# Substitutions in a minibinder against Thaicobrin-like

The target was Thaicobrin-like, from Episquamata.

Target sequence: MMKQFRDSLLPGSQLQKANVTLDPMTANPCLFLSEDRKSVRYEFRWQDLHDNPERFNNQLYVLGCEGFRAGRHYWEVTVGSEGNWAVGVARKSVRRKGFVEWITKEGIWALGRWRSKYRASNLSVETCLSLSEKLRRIQVSLNYEGGQVSFHDADTGSHLYTFSGASFSGETLLPFFHVAGRGPITISP

Starting binder sequence: MLSEEKLEELEEILDEKDVDYEEIALVEELIHPRIYKNDDGEFEKADNEGETDLTLEDLEKMLSILQ

The predicted pose of the binder on its target:
């Protein structure tokens, strides 16, 4: 009884909605951000942008602005029904230049769609997730101290996938987005 | 969407270079890992482990077809 009361008062025990916005300094030149930095779409057209150190120059990735170093956070995204995409978190130290596969070895914990199949970034490309429903809205949840990144269907509440046993200690985690093909990813307000 | 003529041009490049495109959902999967635009606005072939014989010239022709 007293332990449960104390836990409810500690800031780190509460799941907090994050206000995720996209960082244009990290976006691949083929990724187009909305003015409010809440939506990203892909076009097969390179913007005339500097190749600054933070920018993904090959991979169709963009990161969020807000970094996490503690606590429990969530945000919701709407994804396209076609094309390749992924959503999750990445280490701020993730490599920006050249070919960077969205896998946990590279510091990316993401759920996505690739070649019409759903996958998690800790699984081989031959292994797909057997999900019974098409994904539209996804809740991404981070438990920093618990070493967990979780994904739920935001429409039904169904659990989709959880990364467990990750060690984030000493790293800043940023929201991660990959878009290739039609249909944007949109972050819910 | 590509015209039939442009689609045939693309397929000819892929066939000539022995690219297996039956399972490729998006042609972009061939292009983005292999090129980037430098600060001078020019395309460069990225250092990448290639599964294909696609050259920068091939990739630039594919870009022209797709745009």
């Amino acid at each position: 009884m007293m332990k449960q009361f104390r836990d409810s008062l500690l800031p780190g025990s509460q799941l907090q909605k994050a206000n995720v916005t996209l960082d244009p300094m990290t976006a691949n030149p083929c990724l187009f951000l909305s003015e409010d930095r809440k939506s990203v779409r892909y076009e097969f057209r390179w913007q005339d942008l500097h190749d600054n150190p933070e920018r993904f120059n090959n991979q169709l990735y963009v990161l969020g602005c807000e970094g996490f170093r503690a606590g429990r956070h969530y945000w919701e995204v709407t994804v396209g029904s076609e094309g390749n995409w992924a959503v999750g978190v990445a280490r701020k130290s993730v490599r920006r230049k050249g070919f960077v596969e969205w896998i946990t070895k590279e510091g990316i914990w993401a759920l996505g769609r690739w070649r019409s199949k759903y996958r998690a970034s800790n699984l081989s490309v031959e292994t797909c997730l057997s999900l019974s429903e098409k994904l539209r809205r996804i809740q991404v949840s981070l438990n920093y101290e618990g070493g967990q990144v979780s994904f739920h269907d935001a429409d039904t509440g169904s659990h989709l996938y959880t990364f467990s046993g990750a060690s984030f200690s000493g790293e800043t985690l940023l929201p991660f987005f990959h878009v290739a093909g039609r249909g944007p990813i949109t972050i819910s307000p | 969407m590509l015209s039939e003529e442009k689609l045939e041009e693309l397929e000819e490049i892929l066939d000539e270079k022995d690219v297996d495109y039956e399972e490729i959902a998006l042609v972009e999967e061939l292009i983005h890992p292999r090129i980037y635009k430098n600060d001078d606005g020019e395309f460069e072939k990225a250092d990448n482990e290639g599964e294909t014989d696609l050259t920068l010239e091939d990739l630039e022709k594919m870009l022209s077809i797709l745009q």

All structures and outcomes described here were computed rather than measured, and real binding may differ.

## Round 1: Ile35Val/Gly50Ile

The prediction for Ile35Val/Gly50Ile was a large setback. In the binder's first strand, Ile35 had made a backbone hydrogen bond to target Asn58, while Gly50, in a loop, had no stable contact. The variant could not be placed reliably on the target. Valine keeps the backbone groups needed for that bond, so the contacts did not explain the result. The starting binder remained the working design.

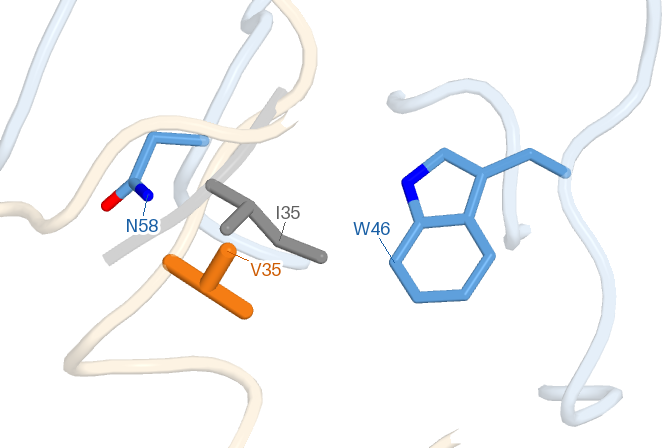
Ile35Val, with the old side chain in gray, the new one in orange, and target Trp46 and Asn58 in blue. In every panel, a dashed line is a polar contact in that particular model; some don't hold up in repeat predictions, and the text doesn't count them.

## Round 2: Pro33Leu/Asp39Arg

The complex bearing Pro33Leu/Asp39Arg was predicted to be much looser than with the working design. Pro33, in the binder's second helix, had rested against target Phe99, and loop residue Asp39 had hydrogen-bonded to the backbone of target Asp51. No dependable binding mode emerged, and the pair was dropped. A long, positive arginine may be a poor substitute for aspartate there, though its effect could not be separated from the leucine's.

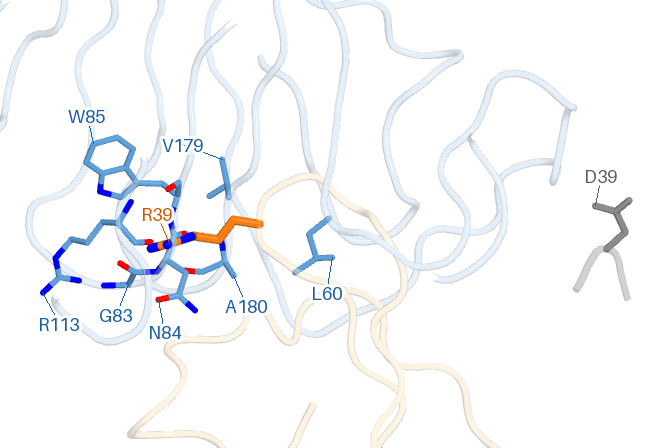
Asp39Arg, with the variant overlaid on the earlier pose and target residues including Leu60, Asn84, Trp85 and Arg113.

## Round 3: Arg34Pro/Phe43Trp

Arg34Pro/Phe43Trp led to a large loss of predicted affinity. Binder Arg34 had only grazed target Asn58, while Phe43, in the second strand, had leaned on target Trp46. The variant had no convincing position on the target and was set aside. Proline could have distorted the end of the second helix, or the larger tryptophan ring could have crowded its aromatic partner.

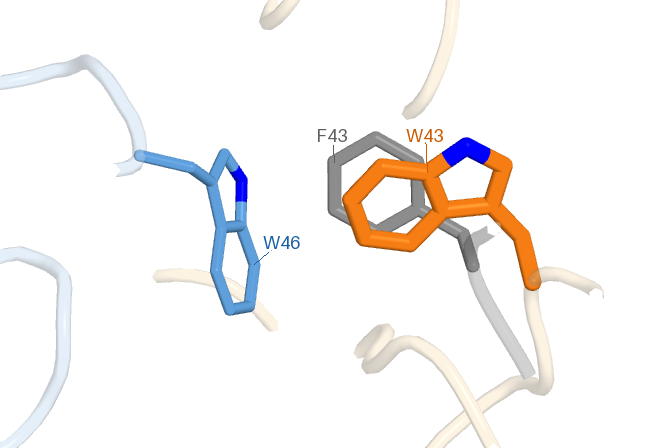
Phe43Trp beside target Trp46.

## Round 4: Pro33Asn/Leu63Ile

In sum, Pro33Asn/Leu63Ile was a large predicted improvement. Both binder positions kept their partners: Asn33 lay against target Phe99, and Ile63, in the third helix, against target Phe44 and Trp46.

The contacts changed elsewhere along the second helix. Binder Leu26 reached target Arg115, and binder Glu28 gained a hydrogen bond to target Tyr42. Binder Glu29 lost its salt bridge to Arg115 but came to touch target Ala180. Removing the rigid proline or shifting the side-chain branch at position 63 may have let the binder seat better, although neither was tested alone. Both entered the working design.

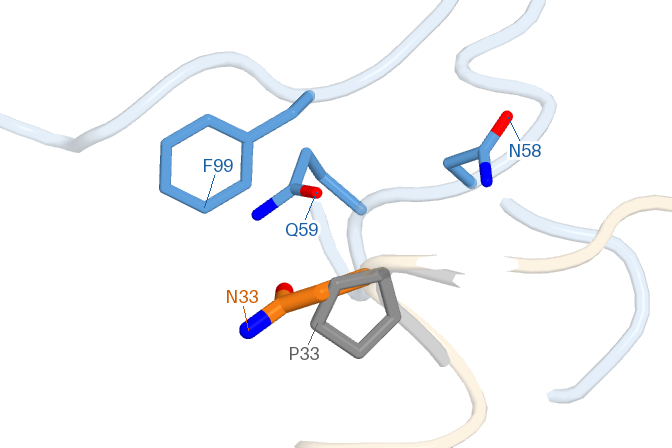
Pro33Asn with target Asn58, Gln59 and Phe99.

## Round 5: Leu26Ile/Asp47Val

With Leu26Ile/Asp47Val, the complex was expected to be far looser than with the new working design. Binder Leu26 had lain along target Arg115, while loop residue Asp47 had no regular partner. The modelled placement was too uncertain to yield new contacts. Isoleucine branches close to the backbone and may suit this helix less well, or valine may have disturbed the loop. Neither was kept.

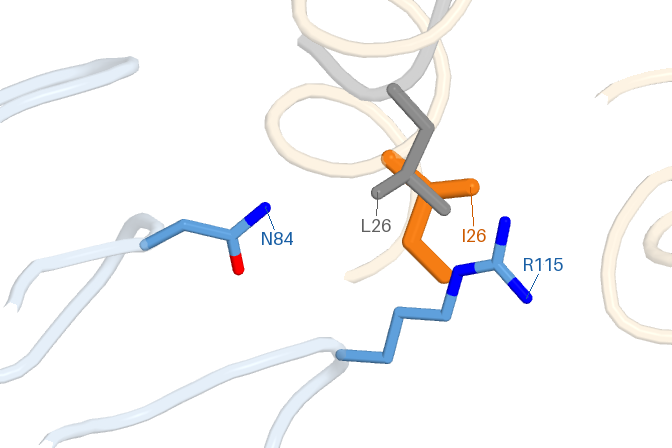
Leu26Ile near target Asn84 and Arg115.

## Round 6: Ala25Met/Lys37Trp

Predicted affinity fell sharply with Ala25Met/Lys37Trp. Ala25, in the binder's second helix, had just brushed target Ala180, and Lys37, in the first strand, had rested on target Trp46. Both substitutions added bulk at the interface, so crowding was plausible, but there was no trustworthy complex in which to check it. The working design stood.

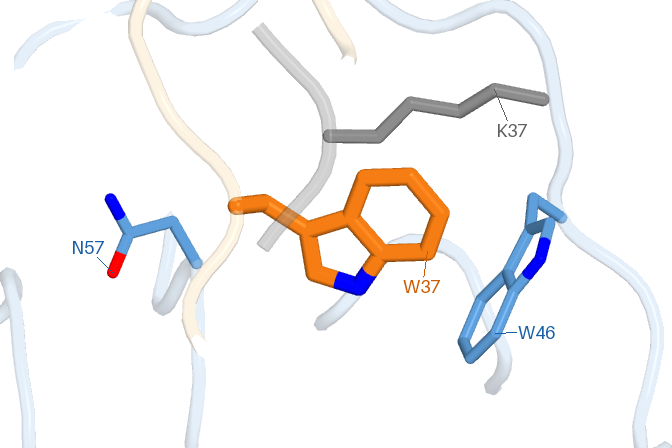
Lys37Trp with target Trp46 and Asn57.

## Round 7: Ile35Val/Gly50Ile

The predicted result for Ile35Val/Gly50Ile, now on a binder carrying Asn33 and Ile63, was an improvement. Val35 preserved the backbone hydrogen bond to target Asn58. Ile50 set a hydrophobic side chain against target Phe99, where glycine had offered none. Binder Glu29 also gained a hydrogen bond to target Trp114, and binder Tyr36 met target Asn58.

The same pair had fared badly in round 1, which suggests that its benefit depended on the fit established by Pro33Asn/Leu63Ile. Both substitutions were carried forward.

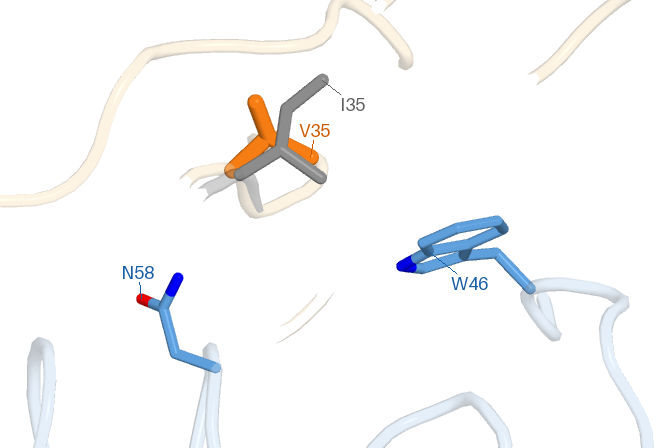
Ile35Val alongside target Trp46 and Asn58.

## Round 8: Asp20Tyr/Ile31Met

The binder bearing Asp20Tyr/Ile31Met was predicted to form a much weaker complex. Its loop residue Asp20 had been at the fringe of target Arg115, and Ile31, in the second helix, had pressed against target Phe44. No reliable arrangement was found, and the pair was rejected. Losing a negative charge near the arginine, or trading a compact hydrophobic group for flexible methionine, could have been responsible.

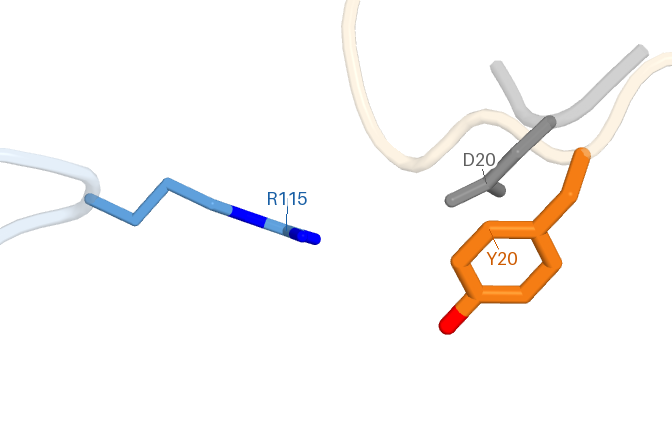
Asp20Tyr near target Arg115, with the variant superimposed on the earlier pose.

## Round 9: Asp20Glu/Lys37Trp

Variant Asp20Glu/Lys37Trp showed a large loss in computed affinity. Glu20 kept the charge but lost the faint contact with target Arg115. Trp37 stayed on target Trp46 and also reached target Pro29, while binder Asp39 settled against target Asp51.

In the second helix, however, Glu28 no longer packed against target Tyr42, and Glu29 lost its hydrogen bond to target Asn84. Tryptophan may have gained local contact at the expense of the overall fit. Both variants containing it did poorly, though each had a second substitution. The pair was discarded.

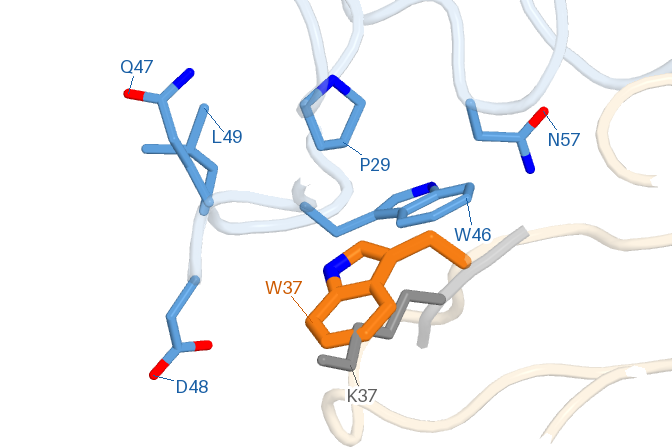
Lys37Trp among target residues including Pro29, Trp46, Leu49 and Asn57.

## Round 10: Val35Ala/Tyr36His

Val35Ala/Tyr36His amounted to a major predicted setback. Binder Val35 had supplied the backbone bond to target Asn58, and Tyr36 had covered target Asn57 and Asn58. Neither replacement held a stable contact, and binder Glu29 lost its bond to target Trp114. Valine and tyrosine both favor extended strands, so the smaller pair may have supported the first strand less well. The working design was unchanged.

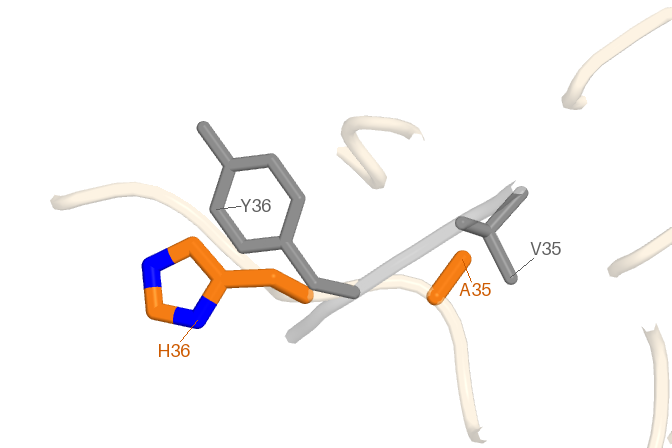
Val35Ala/Tyr36His, with the old binder overlaid on the new pose and no target residue close enough to draw.

## Round 11: Asn33Ser/Asp39Glu

The modelled complex with Asn33Ser/Asp39Glu was likely much looser than with the working design. Ser33 still touched target Phe99. Binder Asp39, by this stage, had been resting against target His50 and hydrogen-bonding to both it and the backbone of target Asp51, whereas Glu39 merely skimmed Asp51. The bond from binder Glu29 to target Trp114 also disappeared. Since glutamate retains the charge, side-chain length may matter at position 39, although serine could have contributed. Neither substitution was adopted.

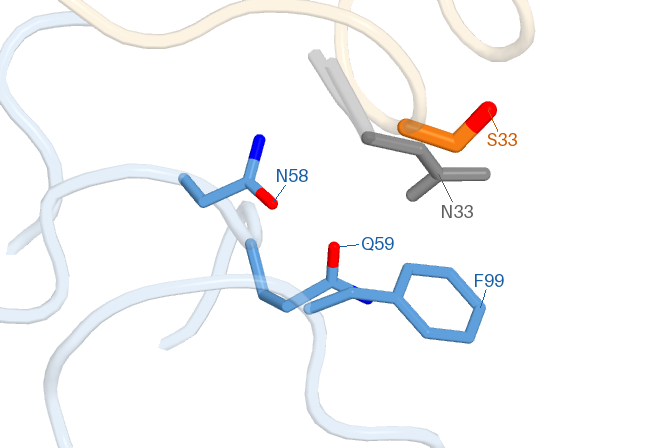
Asn33Ser with target Asn58, Gln59 and Phe99.

## Round 12: Glu22Asp/Leu26Asp

Glu22Asp/Leu26Asp left predicted affinity about level. In the binder loop before the second helix, the shorter Asp22 maintained the salt bridge to target Arg115. Asp26 stayed against that arginine, formed its own salt bridge to it and hydrogen-bonded to target Asn84. Binder Glu29 switched a hydrogen bond from target Trp114 to target His178.

An acid suits this positive patch, but the cost of stripping water from it may have offset the new bonds. The working design kept Glu22 and Leu26.

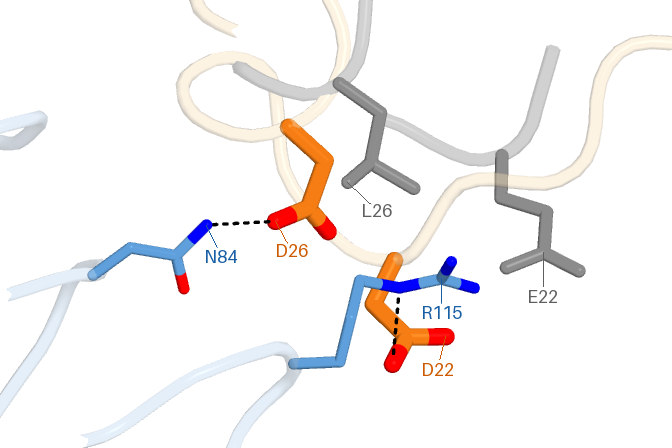
Glu22Asp/Leu26Asp beside target Asn84 and Arg115.

## Round 13: His32Asn/Ala46Glu

The computed verdict on His32Asn/Ala46Glu was a severe setback. His32, in the binder's second helix, had nestled among target Cys30, Tyr42, Phe44, Trp46 and Leu60, with a hydrogen bond to Tyr42 and a backbone bond to target Asn58. Binder loop residue Ala46 had lightly touched target Asn58 and Gly98.

The variant found no credible placement and was dropped. Asparagine probably could not fill this largely aromatic pocket as the histidine ring had, though the added charge at position 46 may also have hurt.

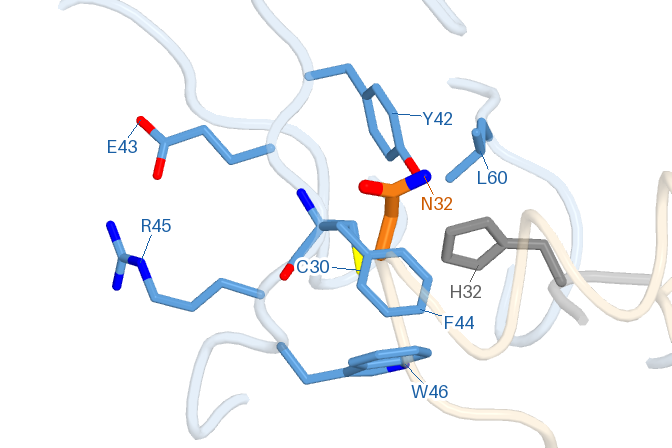
His32Asn, with the variant overlaid on the earlier pose and target residues including Cys30, Tyr42, Phe44, Trp46 and Leu60.

## Round 14: Phe43Val/Ile63Met

A far looser complex was predicted for Phe43Val/Ile63Met. Binder Val43 lacked the contact that phenylalanine had made with target Trp46, and Met63 kept Trp46 but lost target Phe44. Binder Glu29 gave up its bond to target Trp114, and binder Tyr36 drew away from target Asn58. Together the substitutions probably thinned the hydrophobic cover over the target's aromatic rings. They were not retained.

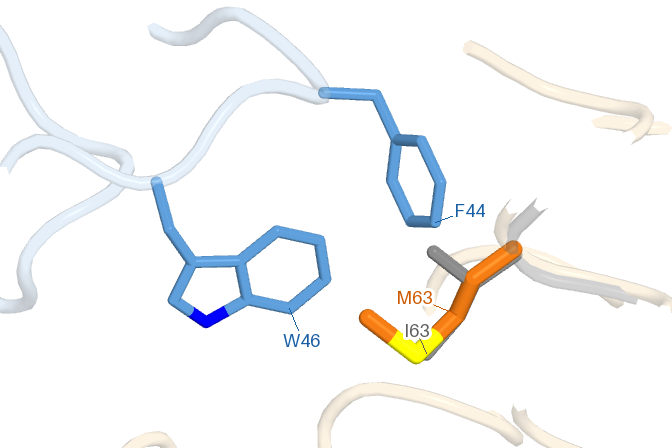
Ile63Met with target Phe44 and Trp46.

## Round 15: Asp39Ser/Asn48Met

Variant Asp39Ser/Asn48Met gave a loss of predicted affinity. Ser39 lost the hydrogen bonds to target His50 and Asp51, retaining only marginal contact with the latter. Binder loop residue Met48 lay on target Phe99 as asparagine had, but binder Asn33 and Ile50 both left that ring. Serine may have been too short to replace aspartate, and methionine may have displaced its neighbors. The working design stayed as it was.

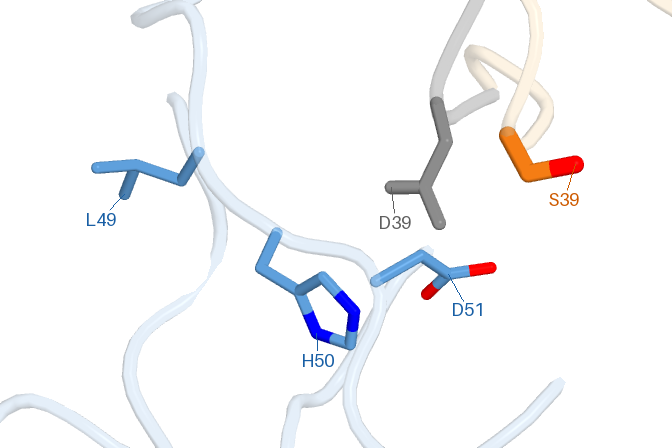
Asp39Ser near target Leu49, His50 and Asp51.

## Round 16: Phe43Trp/Asn48Trp

Overall, Phe43Trp/Asn48Trp was a large predicted step backward. Binder Phe43 had contacted target Trp46, and binder Asn48 had contacted target Phe99. With tryptophan at both sites, the binder's position was unresolved, so crowding could only be inferred. Phe43Trp had also featured in the poor result of round 3, but it was never isolated. The pair was left out.

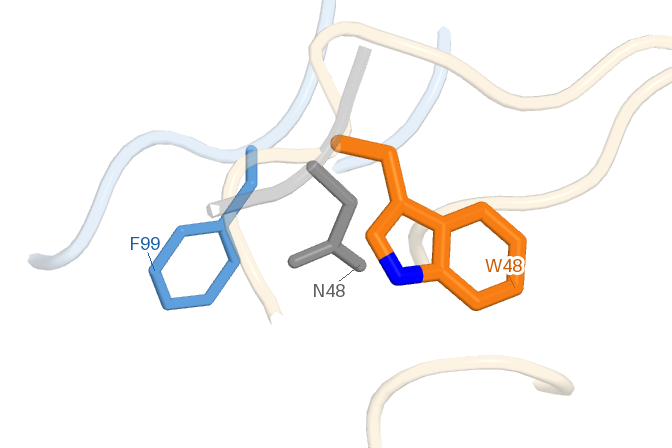
Asn48Trp beside target Phe99, with the variant superimposed on the earlier pose.

## Round 17: Glu28Asp/Asp39Ser

The complex with Glu28Asp/Asp39Ser was expected to be much less tight than with the working design. Binder Asp28 kept the hydrogen bond to target Tyr42 and the contact with target Phe44, but no longer packed against the tyrosine. Ser39 touched target Asp51 without aspartate's hydrogen bonds. Binder Glu29 regained its salt bridge to target Arg115, while binder Ile50 lost target Phe99. Both shortened side chains probably lacked the reach of the originals, and neither was kept.

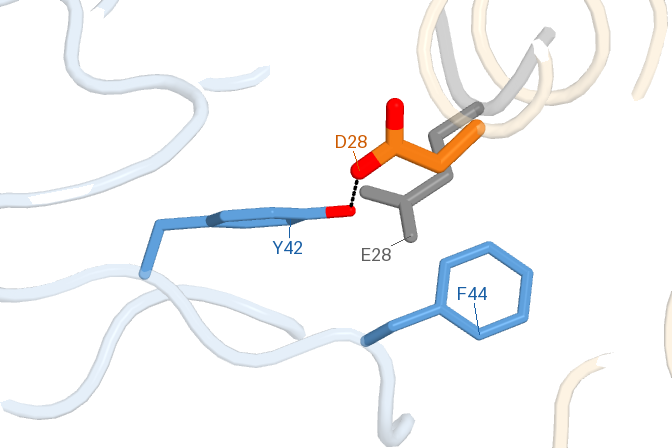
Glu28Asp with target Tyr42 and Phe44.

## Final design: Pro33Asn/Ile35Val/Gly50Ile/Leu63Ile

The best design overall was the one reached in round 7, which was predicted to be far better than the start.

Final binder sequence: MLSEEKLEELEEILDEKDVDYEEIALVEELIHNRVYKNDDGEFEKADNEIETDLTLEDLEKMISILQ

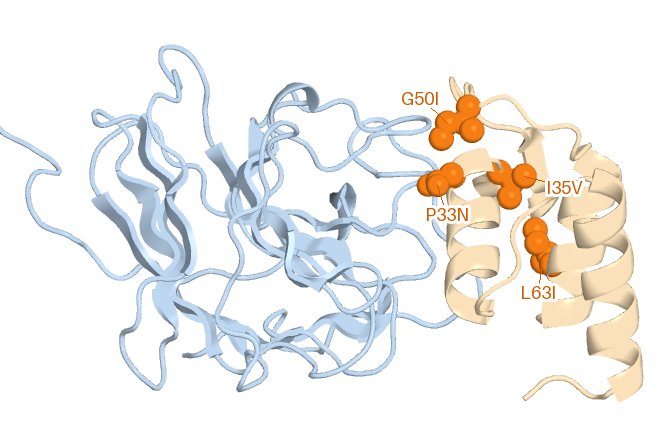
The whole final complex, with the target in pale blue, the binder in pale orange and the side chains that differ from the start as orange spheres.

## What the predictions favored

The center of the modelled interface was the target's aromatic group of Tyr42, Phe44 and Trp46. The predictions favored histidine at binder position 32, where it both filled space and hydrogen-bonded, and glutamate at 28, long enough to lie against Tyr42 while bonding to it. Binder Ile31, Phe43, Ile63 and Leu66 supplied hydrophobic cover, with Lys37 alongside target Trp46.

Around that center, the favored binder had strand-forming Val35 and Tyr36 at target Asn57 and Asn58, and a short acid, Asp39, at target His50 and Asp51. Every variant replacing that aspartate, whether with arginine, glutamate or serine, fared worse. Binder Asn33, Asn48 and Ile50 shared target Phe99. On the polar side, binder Glu22 paired with target Arg115, and binder Glu29 bonded to target Asn84 and Trp114. Aspartates at 22 and 26 were tolerated without a predicted gain.

Because substitutions came in pairs, these preferences remain inferences, and one pair reversed its outcome when the background changed. Within those limits, the predictions argued against tryptophan at binder positions 37, 43 and 48, methionine in place of the isoleucines at 31 and 63, and smaller side chains at 28, 32, 36 and 43. They favored keeping the aromatic center closely covered and the hydrogen bonds around it intact.